Interviewer: The target is the CopG protein from Hyphomicrobium: MITRRKVVAGIGAASACFIASAAQPTRAAGESLPAVTLHKDPNCDCCTEWGKHIQAAGFEVHAIQSKSVKALKDTLGVPKDLAGCHTAIVDGYVIEGHVPPDALLRLLKERPEAIGLAVAGMPMGSPGMGGTPEEYDVTLFTRTSRQSFGRYRASTRIG

The starting minibinder is: NRRIRELKIEKERIQKRLSDLARFIHENRKRGDSESARLINAIWMARDEVEDIYMERVFEELRR

Backbone model:
């Protein structure tokens, strides 16, 4: 009687071959958020606080202090009546003023043909602003047109 | 005052060229192109430096 049961097929289990491409990682689109470049007046505290809200949402924020943010707005095509206190550039979009992180994330998911988003002025309670929250619009704008990108209170979309 | 006026004209010429370049880069940007933002940032920092140099020279002129 031959005891061949110990000659297990461990030999054929040189299965190093099955590790080949089966574990090839597929990188999901949008896994990493683009960097945010924030142009602000050196003394603008609410602009700095806005940057912190954007960081908390997962963005890397690079602040650039500038004395000529107003001229940058003109150069980038931000209309005067949509101007906020600071101007950011995110993945080719202009993000003007206290835009809530939710709206920025929606923009980057939808990627419409536009210059960017704007929150005119400094609405109370918007990201980086104090005071009793008021309702405000986020505007999607081009050189020639504008449309609502949602209505917000504080950082929450309400319409 | 003539010297300060000449300084202002020269500053404005340089800043206009820098702004026009930043506008051109912005208008020709592509989606997902982080290099356009880096270029605009660098141009704007240079534009601010031109303003700072001008102000320094104005202050020097006013003290004469």
């Amino acid at each position: 009687m031959i005891t061949r049961r110990k000659v297990v097929a461990g030999i054929g289990a040189a299965s190093a071959c099955f590790i080949a491409s089966a574990a090839q990682p597929t990188r999901a689109a949008g896994e990493s958020l683009p960097a945010v470049t924030l142009h602000k007046d050196p003394n603008c505290d609410c602009c700095t606080e806005w940057g912190k809200h954007i960081q908390a949402a997962g963005f890397e924020v690079h602040a650039i202090q500038s004395k000529s943010v107003k001229a940058l707005k003109d150069t980038l095509g931000v209309p005067k009546d949509l101007a906020g206190c600071h101007t950011a550039i995110v993945d080719g979009y202009v993000i003007e003023g206290h835009v809530p992180p939710d709206a920025l994330l929606r923009l980057l998911k939808e990627r419409p043909e536009a210059i960017g988003l704007a929150v005119a002025g400094m609405p109370m309670g918007s990201p980086g602003m104090g005071g009793t929250p008021e309702e405000y619009d986020v505007t999607l704008f081009t050189r020639t047109s504008r449309q609502s990108f949602g209505r917000y209170r504080a950082s929450t979309r309400i319409g | 005052n003539r010297r300060i006026r000449e300084l202002k004209i020269e500053k404005e010429r340089i800043q206009k060229r820098l702004s026009d370049l930043a506008r051109f880069i912005h208008e020709n940007r592509k989606r997902g192109d982080s290099e356009s933002a880096r270029l605009i940032n660098a141009i704007w920092m240079a534009r601010d430096e031109v303003e700072d140099i001008y102000m320094e020279r104005v202050f020097e002129e006013l003290r004469r």

Where do they meet?

Designer: The binder's two helices and connecting loop cover the target's helix around L72 to L76, strands bearing T37, H39, I64 and I89, and loops around S68 and G92. All structures and binding outcomes here are computed predictions, not measurements.

Interviewer: What does the binder mutation N41T do?

Designer: N41, on helix 2, hydrogen-bonds to target T37 and H39 and packs against T37 and I64. The modelled interface improves, making this design the reference. Threonine rests against H39 and I64 without those bonds, so its compact, partly nonpolar shape may suit these strands.

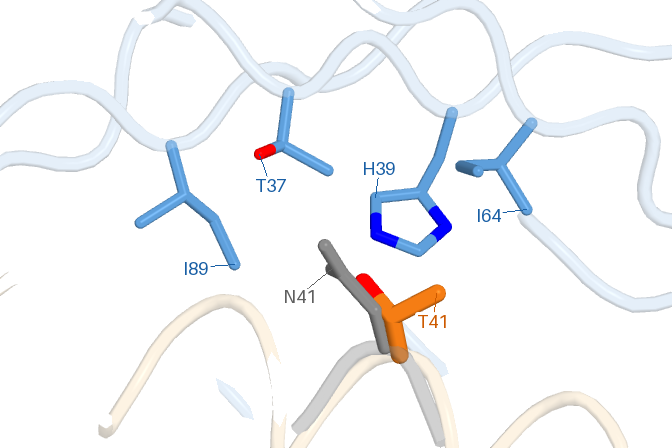
N41T beside target T37, H39, I64 and I89, with the old side chain gray, the new one orange and target residues blue. The close-ups each come from a single predicted structure, whose polar contacts are dashed; the description keeps to bonds found in a majority of the models.

Interviewer: And R17E/D33S/A37D?

Designer: R17 has no lasting contact, D33 in the loop grazes target D91, and A37 on helix 2 lies against target I89. There is a large predicted gain, and all three mutations enter the reference. D37 keeps that packing and hydrogen-bonds to the target backbone at D91 and G92, while S33 removes a negative charge near D91. Either could help, but their effects aren't separated.

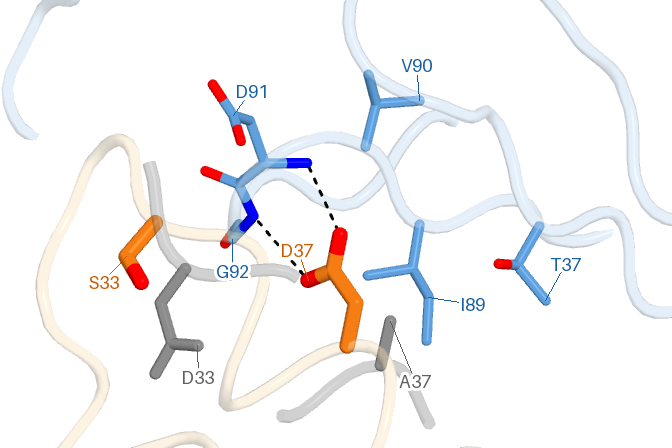
A37D and D33S near target I89, D91 and G92.

Interviewer: What about R57K?

Designer: R57, on helix 2, makes no steady contact with the target. The mutation is predicted to be neutral, so R57 stays. Lysine makes no contact either and keeps the charge.

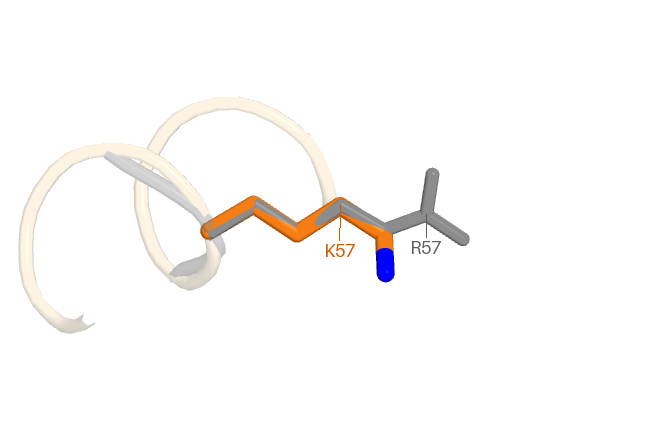
R57K, with the old binder laid onto the new pose and no target residue close enough to draw.

Interviewer: How does R23E/R47M/D48E fare?

Designer: R23, on helix 1, forms a salt bridge with target D74 and packs against T75. On helix 2, R47 brushes target S68 and A71, and D48 hydrogen-bonds to S66 and S68. Predicted affinity decreases sharply. E48 adds a salt bridge to target K67, but E23 loses the one to D74 and M47 makes no lasting contact. Removing either arginine could be responsible.

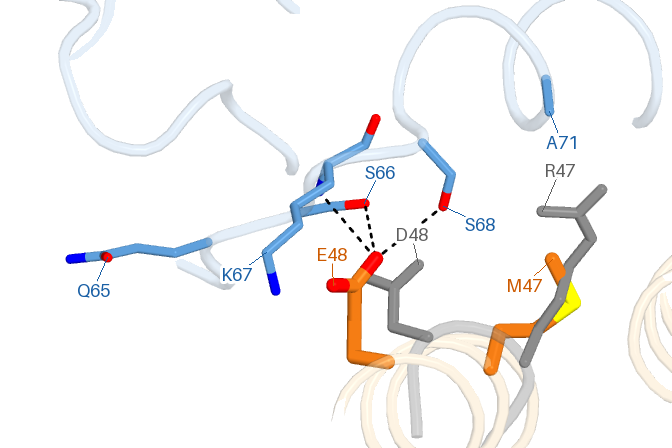
D48E and R47M near target S66, K67, S68 and A71.

Interviewer: And R47A alone?

Designer: It removes that light touch on target S68 and A71. The predicted loss is large. Alanine doesn't engage the target, and the backbone bond between binder G32 and target D91 disappears. Arginine's sparse contacts don't explain so big an effect.

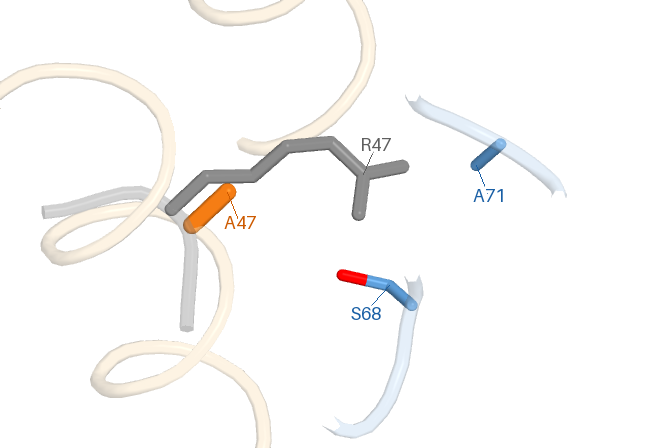
R47A beside target S68 and A71.

Interviewer: What if the charge is reversed, with R47E?

Designer: Starting from the same arginine near target S68 and A71, the design is predicted to bind much more weakly. Glutamate finds no partner, and binder W44 loses a hydrogen bond to S68. Arginine's charge or length may matter, so R47 stays.

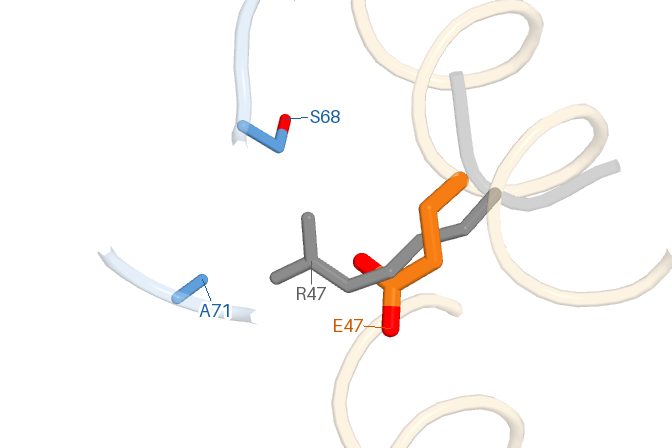
R47E beside target S68 and A71.

Interviewer: What happens with A22I?

Designer: A22, on helix 1, only skims target T75. The modelled interface deteriorates greatly. Isoleucine packs against T75, but binder R23 loses its own packing there, and G32 and W44 each lose a hydrogen bond. The branched side chain probably crowds out existing contacts.

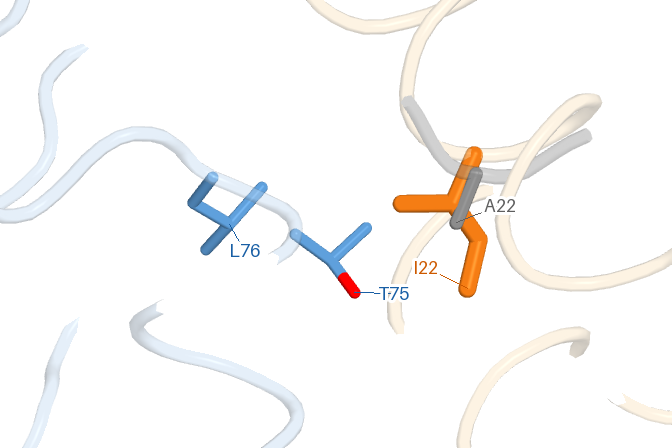
A22I near target T75 and L76.

Interviewer: And R31L/G32P/I40M?

Designer: In the binder's loop, R31 pairs with target E113 and G32 bonds backbone to backbone with D91. I40, on helix 2, nestles against target L76 and I89. Together the mutations are predicted to be strongly deleterious. L31 and P32 make no steady contact, and M40 only grazes the target. Proline lacks a backbone NH and may distort the loop, though no single cause is isolated.

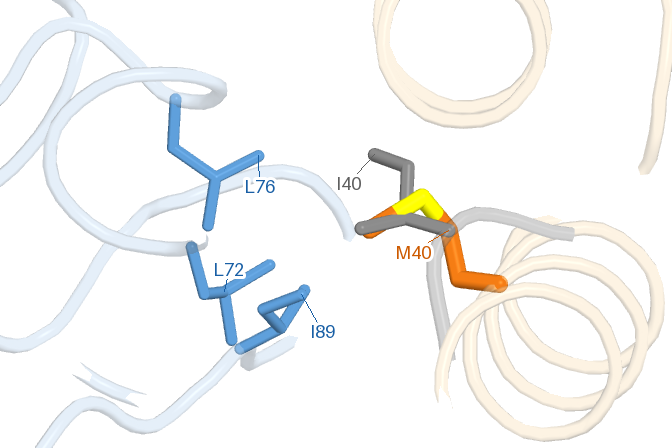
I40M near target L72, L76 and I89.

Interviewer: What about R31N/S33K/S34Y?

Designer: R31 has its salt bridge to target E113, and both serines lightly touch target D91. This brings a large predicted loss. The binder has no reliable placement, so the new contacts are unknown. Larger residues may not fit beside D91.

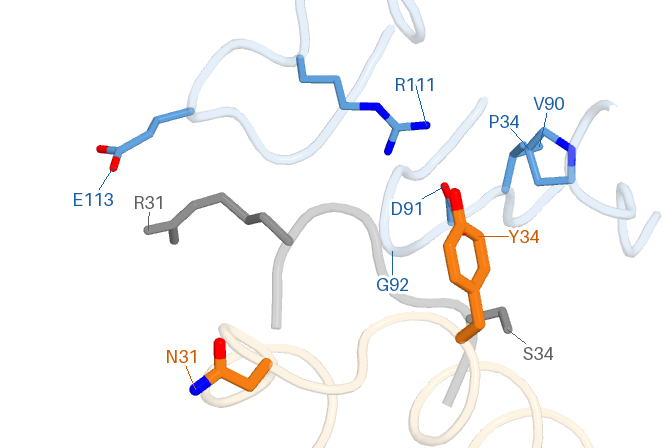
S34Y and R31N, laid onto the earlier design's pose, near target D91, G92 and E113.

Interviewer: And S19L/D37K/R47F?

Designer: S19, on helix 1, grazes target T75, D37 bonds to the target's D91 and G92 backbone, and R47 brushes target S68 and A71. Predicted affinity decreases steeply, and the binding position becomes uncertain. Lysine cannot accept hydrogen bonds as aspartate does, but losing R47 might be enough by itself.

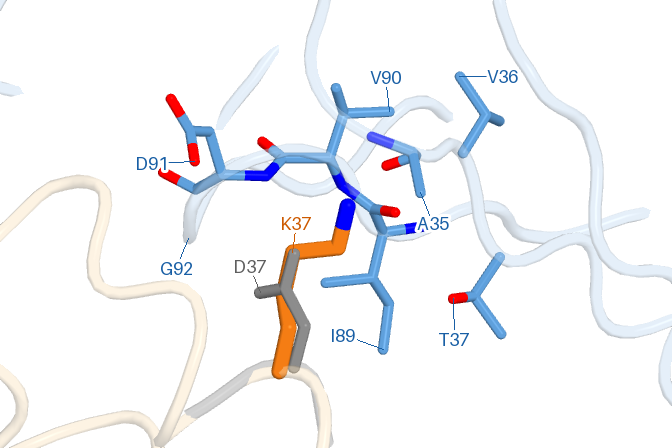
D37K, laid onto the earlier design's pose, near target I89, D91 and G92.

Interviewer: What does G32L do?

Designer: It replaces the glycine whose backbone bonds to target D91. Predicted binding is essentially unchanged, and the reference keeps G32. The binder shifts and loses that bond, while its K30 gains a salt bridge to target E113, which may compensate.

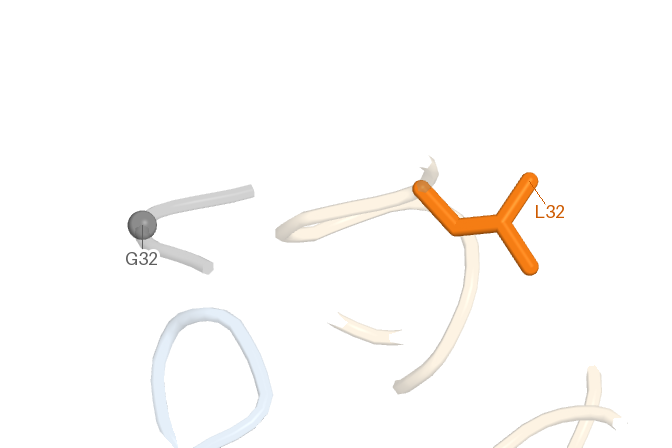
G32L, with the old binder laid onto the new pose and no target residue close enough to draw.

Interviewer: How about A22K/S34D/D37E?

Designer: A22 skims target T75, S34 skims D91, and D37 holds the target backbone at D91 and G92. The design is predicted to bind far more weakly, without a dependable pose. Crowding at 22, repulsion between D34 and target D91, or extra length at 37 could each contribute.

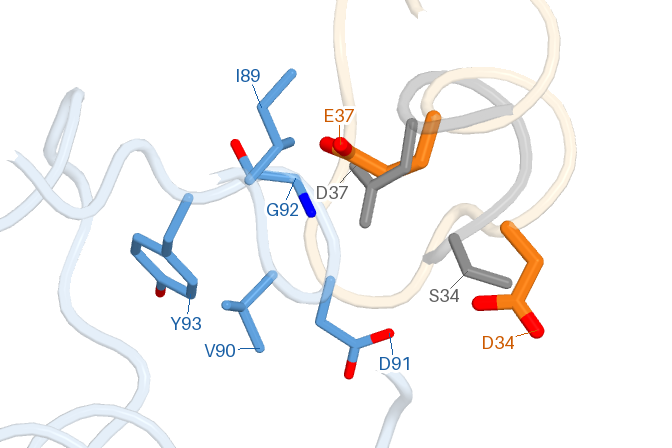
D37E and S34D, laid onto the earlier design's pose, near target I89, D91 and G92.

Interviewer: And I40W?

Designer: I40 sits against the target's nonpolar L76 and I89. The modelled interface deteriorates markedly. Tryptophan also reaches target H39 and L72, but binder W44 loses both hydrogen bonds to target S68, and R29 loses its bond to A114. The large ring probably displaces its neighbours.

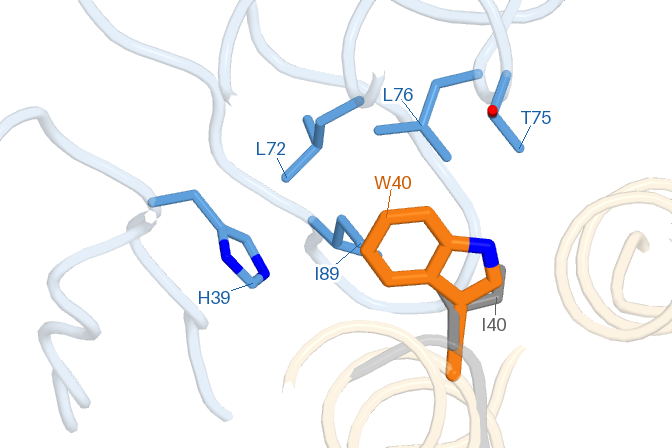
I40W among target H39, L72, L76 and I89.

Interviewer: What about S33F?

Designer: S33 lightly touches target D91 and G92. The mutation is predicted to be deleterious. Phenylalanine only grazes D91, while binder G32 loses its backbone bond and I40 loses its packing on target L76. The ring may unsettle the loop while gaining little.

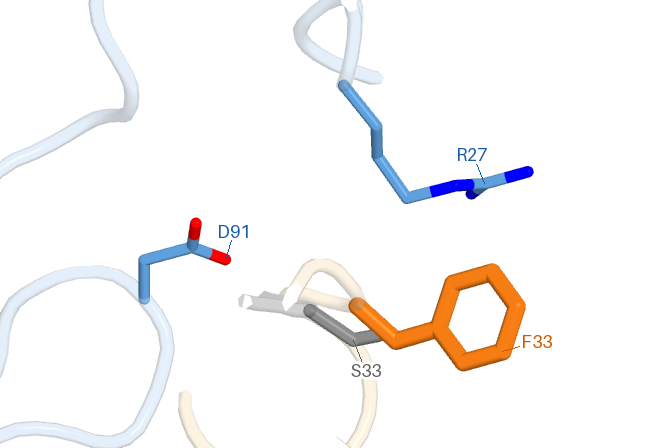
S33F near target R27 and D91, with the old binder laid onto the new pose.

Interviewer: And R31L by itself?

Designer: R31 supplies the salt bridge to target E113. Predicted affinity increases, and this design becomes the reference. Leucine packs against target G92, Y93 and E113, and binder D37 now touches V90. Close packing apparently outweighs the charge pair, which suggests that the earlier loss with R31L/G32P/I40M involves its other mutations.

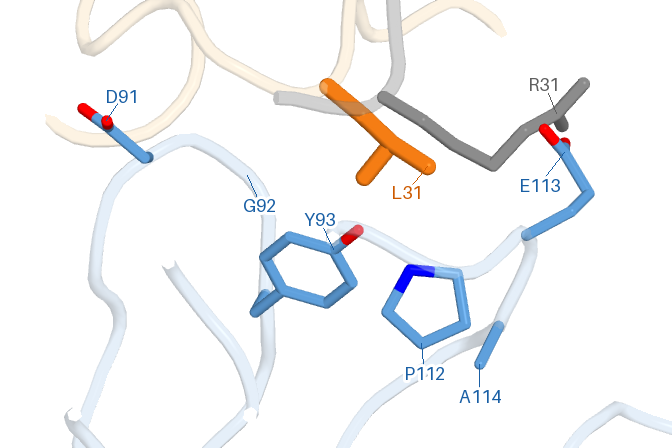
R31L beside target G92, Y93 and E113.

Interviewer: What does S19N do?

Designer: S19 makes only a glancing contact with target T75. The result is a large predicted loss. Asparagine has no stable contact, and the binder adopts a different pose. The local contacts don't explain why.

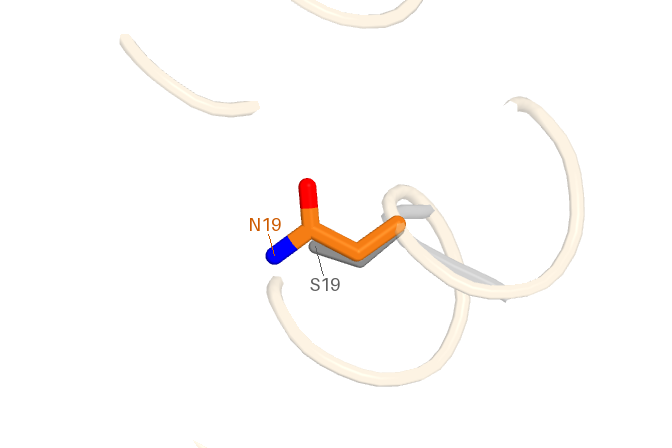
S19N, with the old binder laid onto the new pose and no target residue close enough to draw.

Interviewer: And K30Q/D37E/M45L?

Designer: K30, in the loop, grazes target D91. D37 packs against target I89 and V90 and bonds to the D91 and G92 backbone, while M45, on helix 2, rests on target I64. The combination is predicted to be highly deleterious. Q30 loses contact, E37 keeps the backbone bonds, and L45 still meets I64, but binder L31, I40 and T41 each lose some packing. The longer glutamate may alter the spacing, though it is never tested alone.

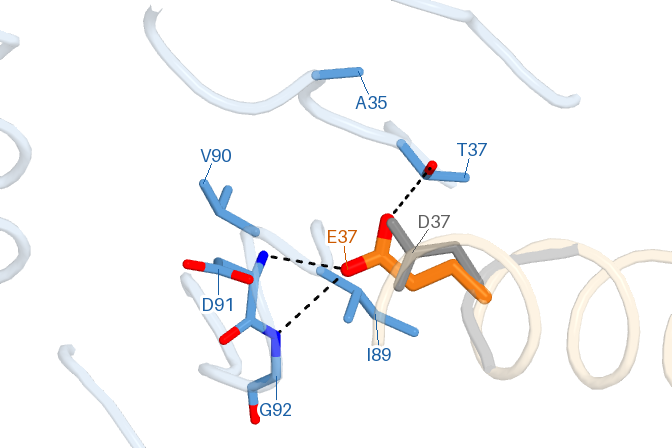
D37E near target T37, I89, D91 and G92, with the old binder laid onto the new pose.

Interviewer: What about R23K?

Designer: R23 lies against target T75. The mutation is predicted to be neutral, and R23 stays. Lysine touches T75 only lightly, so keeping a long, positive side chain may be sufficient.

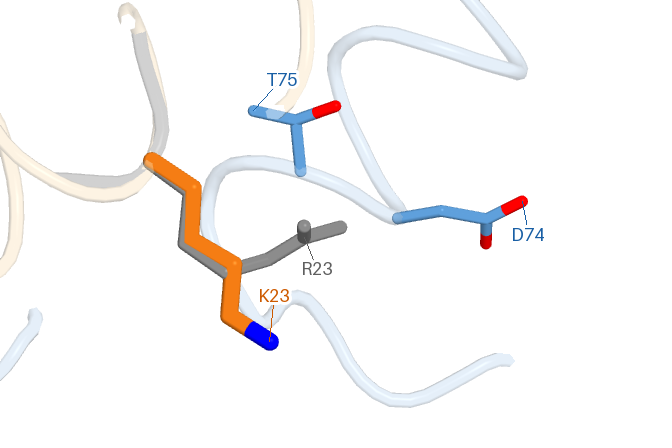
R23K beside target D74 and T75.

Interviewer: And I40R?

Designer: I40 provides the packing against target L76 and I89. The design is predicted to bind far more weakly, with no trustworthy pose. A long, charged residue probably fits poorly against this nonpolar patch.

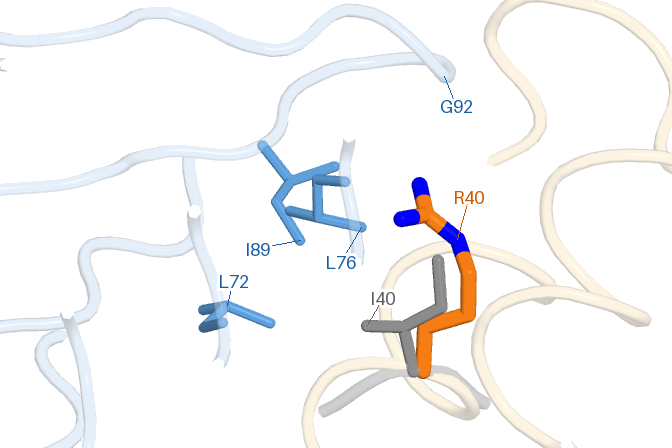
I40R, laid onto the earlier design's pose, near target L72, L76 and I89.

Interviewer: Which design is best overall?

Designer: It carries R17E/R31L/D33S/A37D/N41T, with a confidently modelled interface and a large predicted gain over the start: NRRIRELKIEKERIQKELSDLARFIHENRKLGSSESDRLITAIWMARDEVEDIYMERVFEELRR

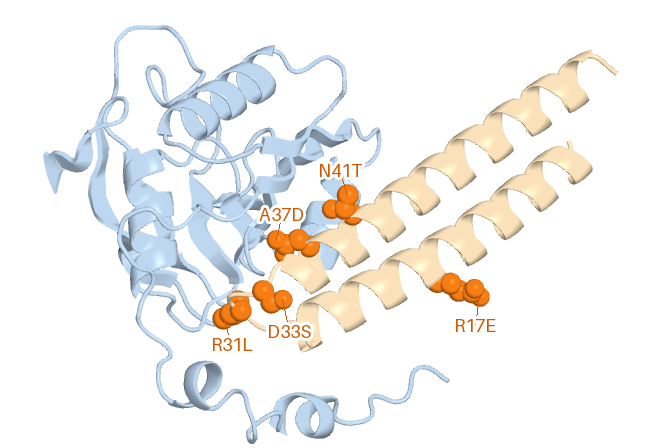
The final complex, with the target pale blue, the binder pale orange and side chains that differ from the start as orange spheres.

Interviewer: So what does this target want from a binder?

Designer: The predictions favor close packing without crowding. On the binder's helix 2, that means aspartate at 37 for the target's D91 and G92 backbone, isoleucine at 40 against L76 and I89, and threonine at 41 against H39 and I64. Binder W44 covers target A71, L72 and T75 and bonds to S68, while D48 bonds to S66 and S68. In the binder's loop, leucine is favored at 31, against target Y93, and small serine over phenylalanine at 33. Binder H26 and R29 add bonds to the target backbone, and either arginine or lysine serves at 23.

The predictions argue against bulk at 22, tryptophan or arginine at 40, and replacing S19 or R47, even though those two scarcely touch the target.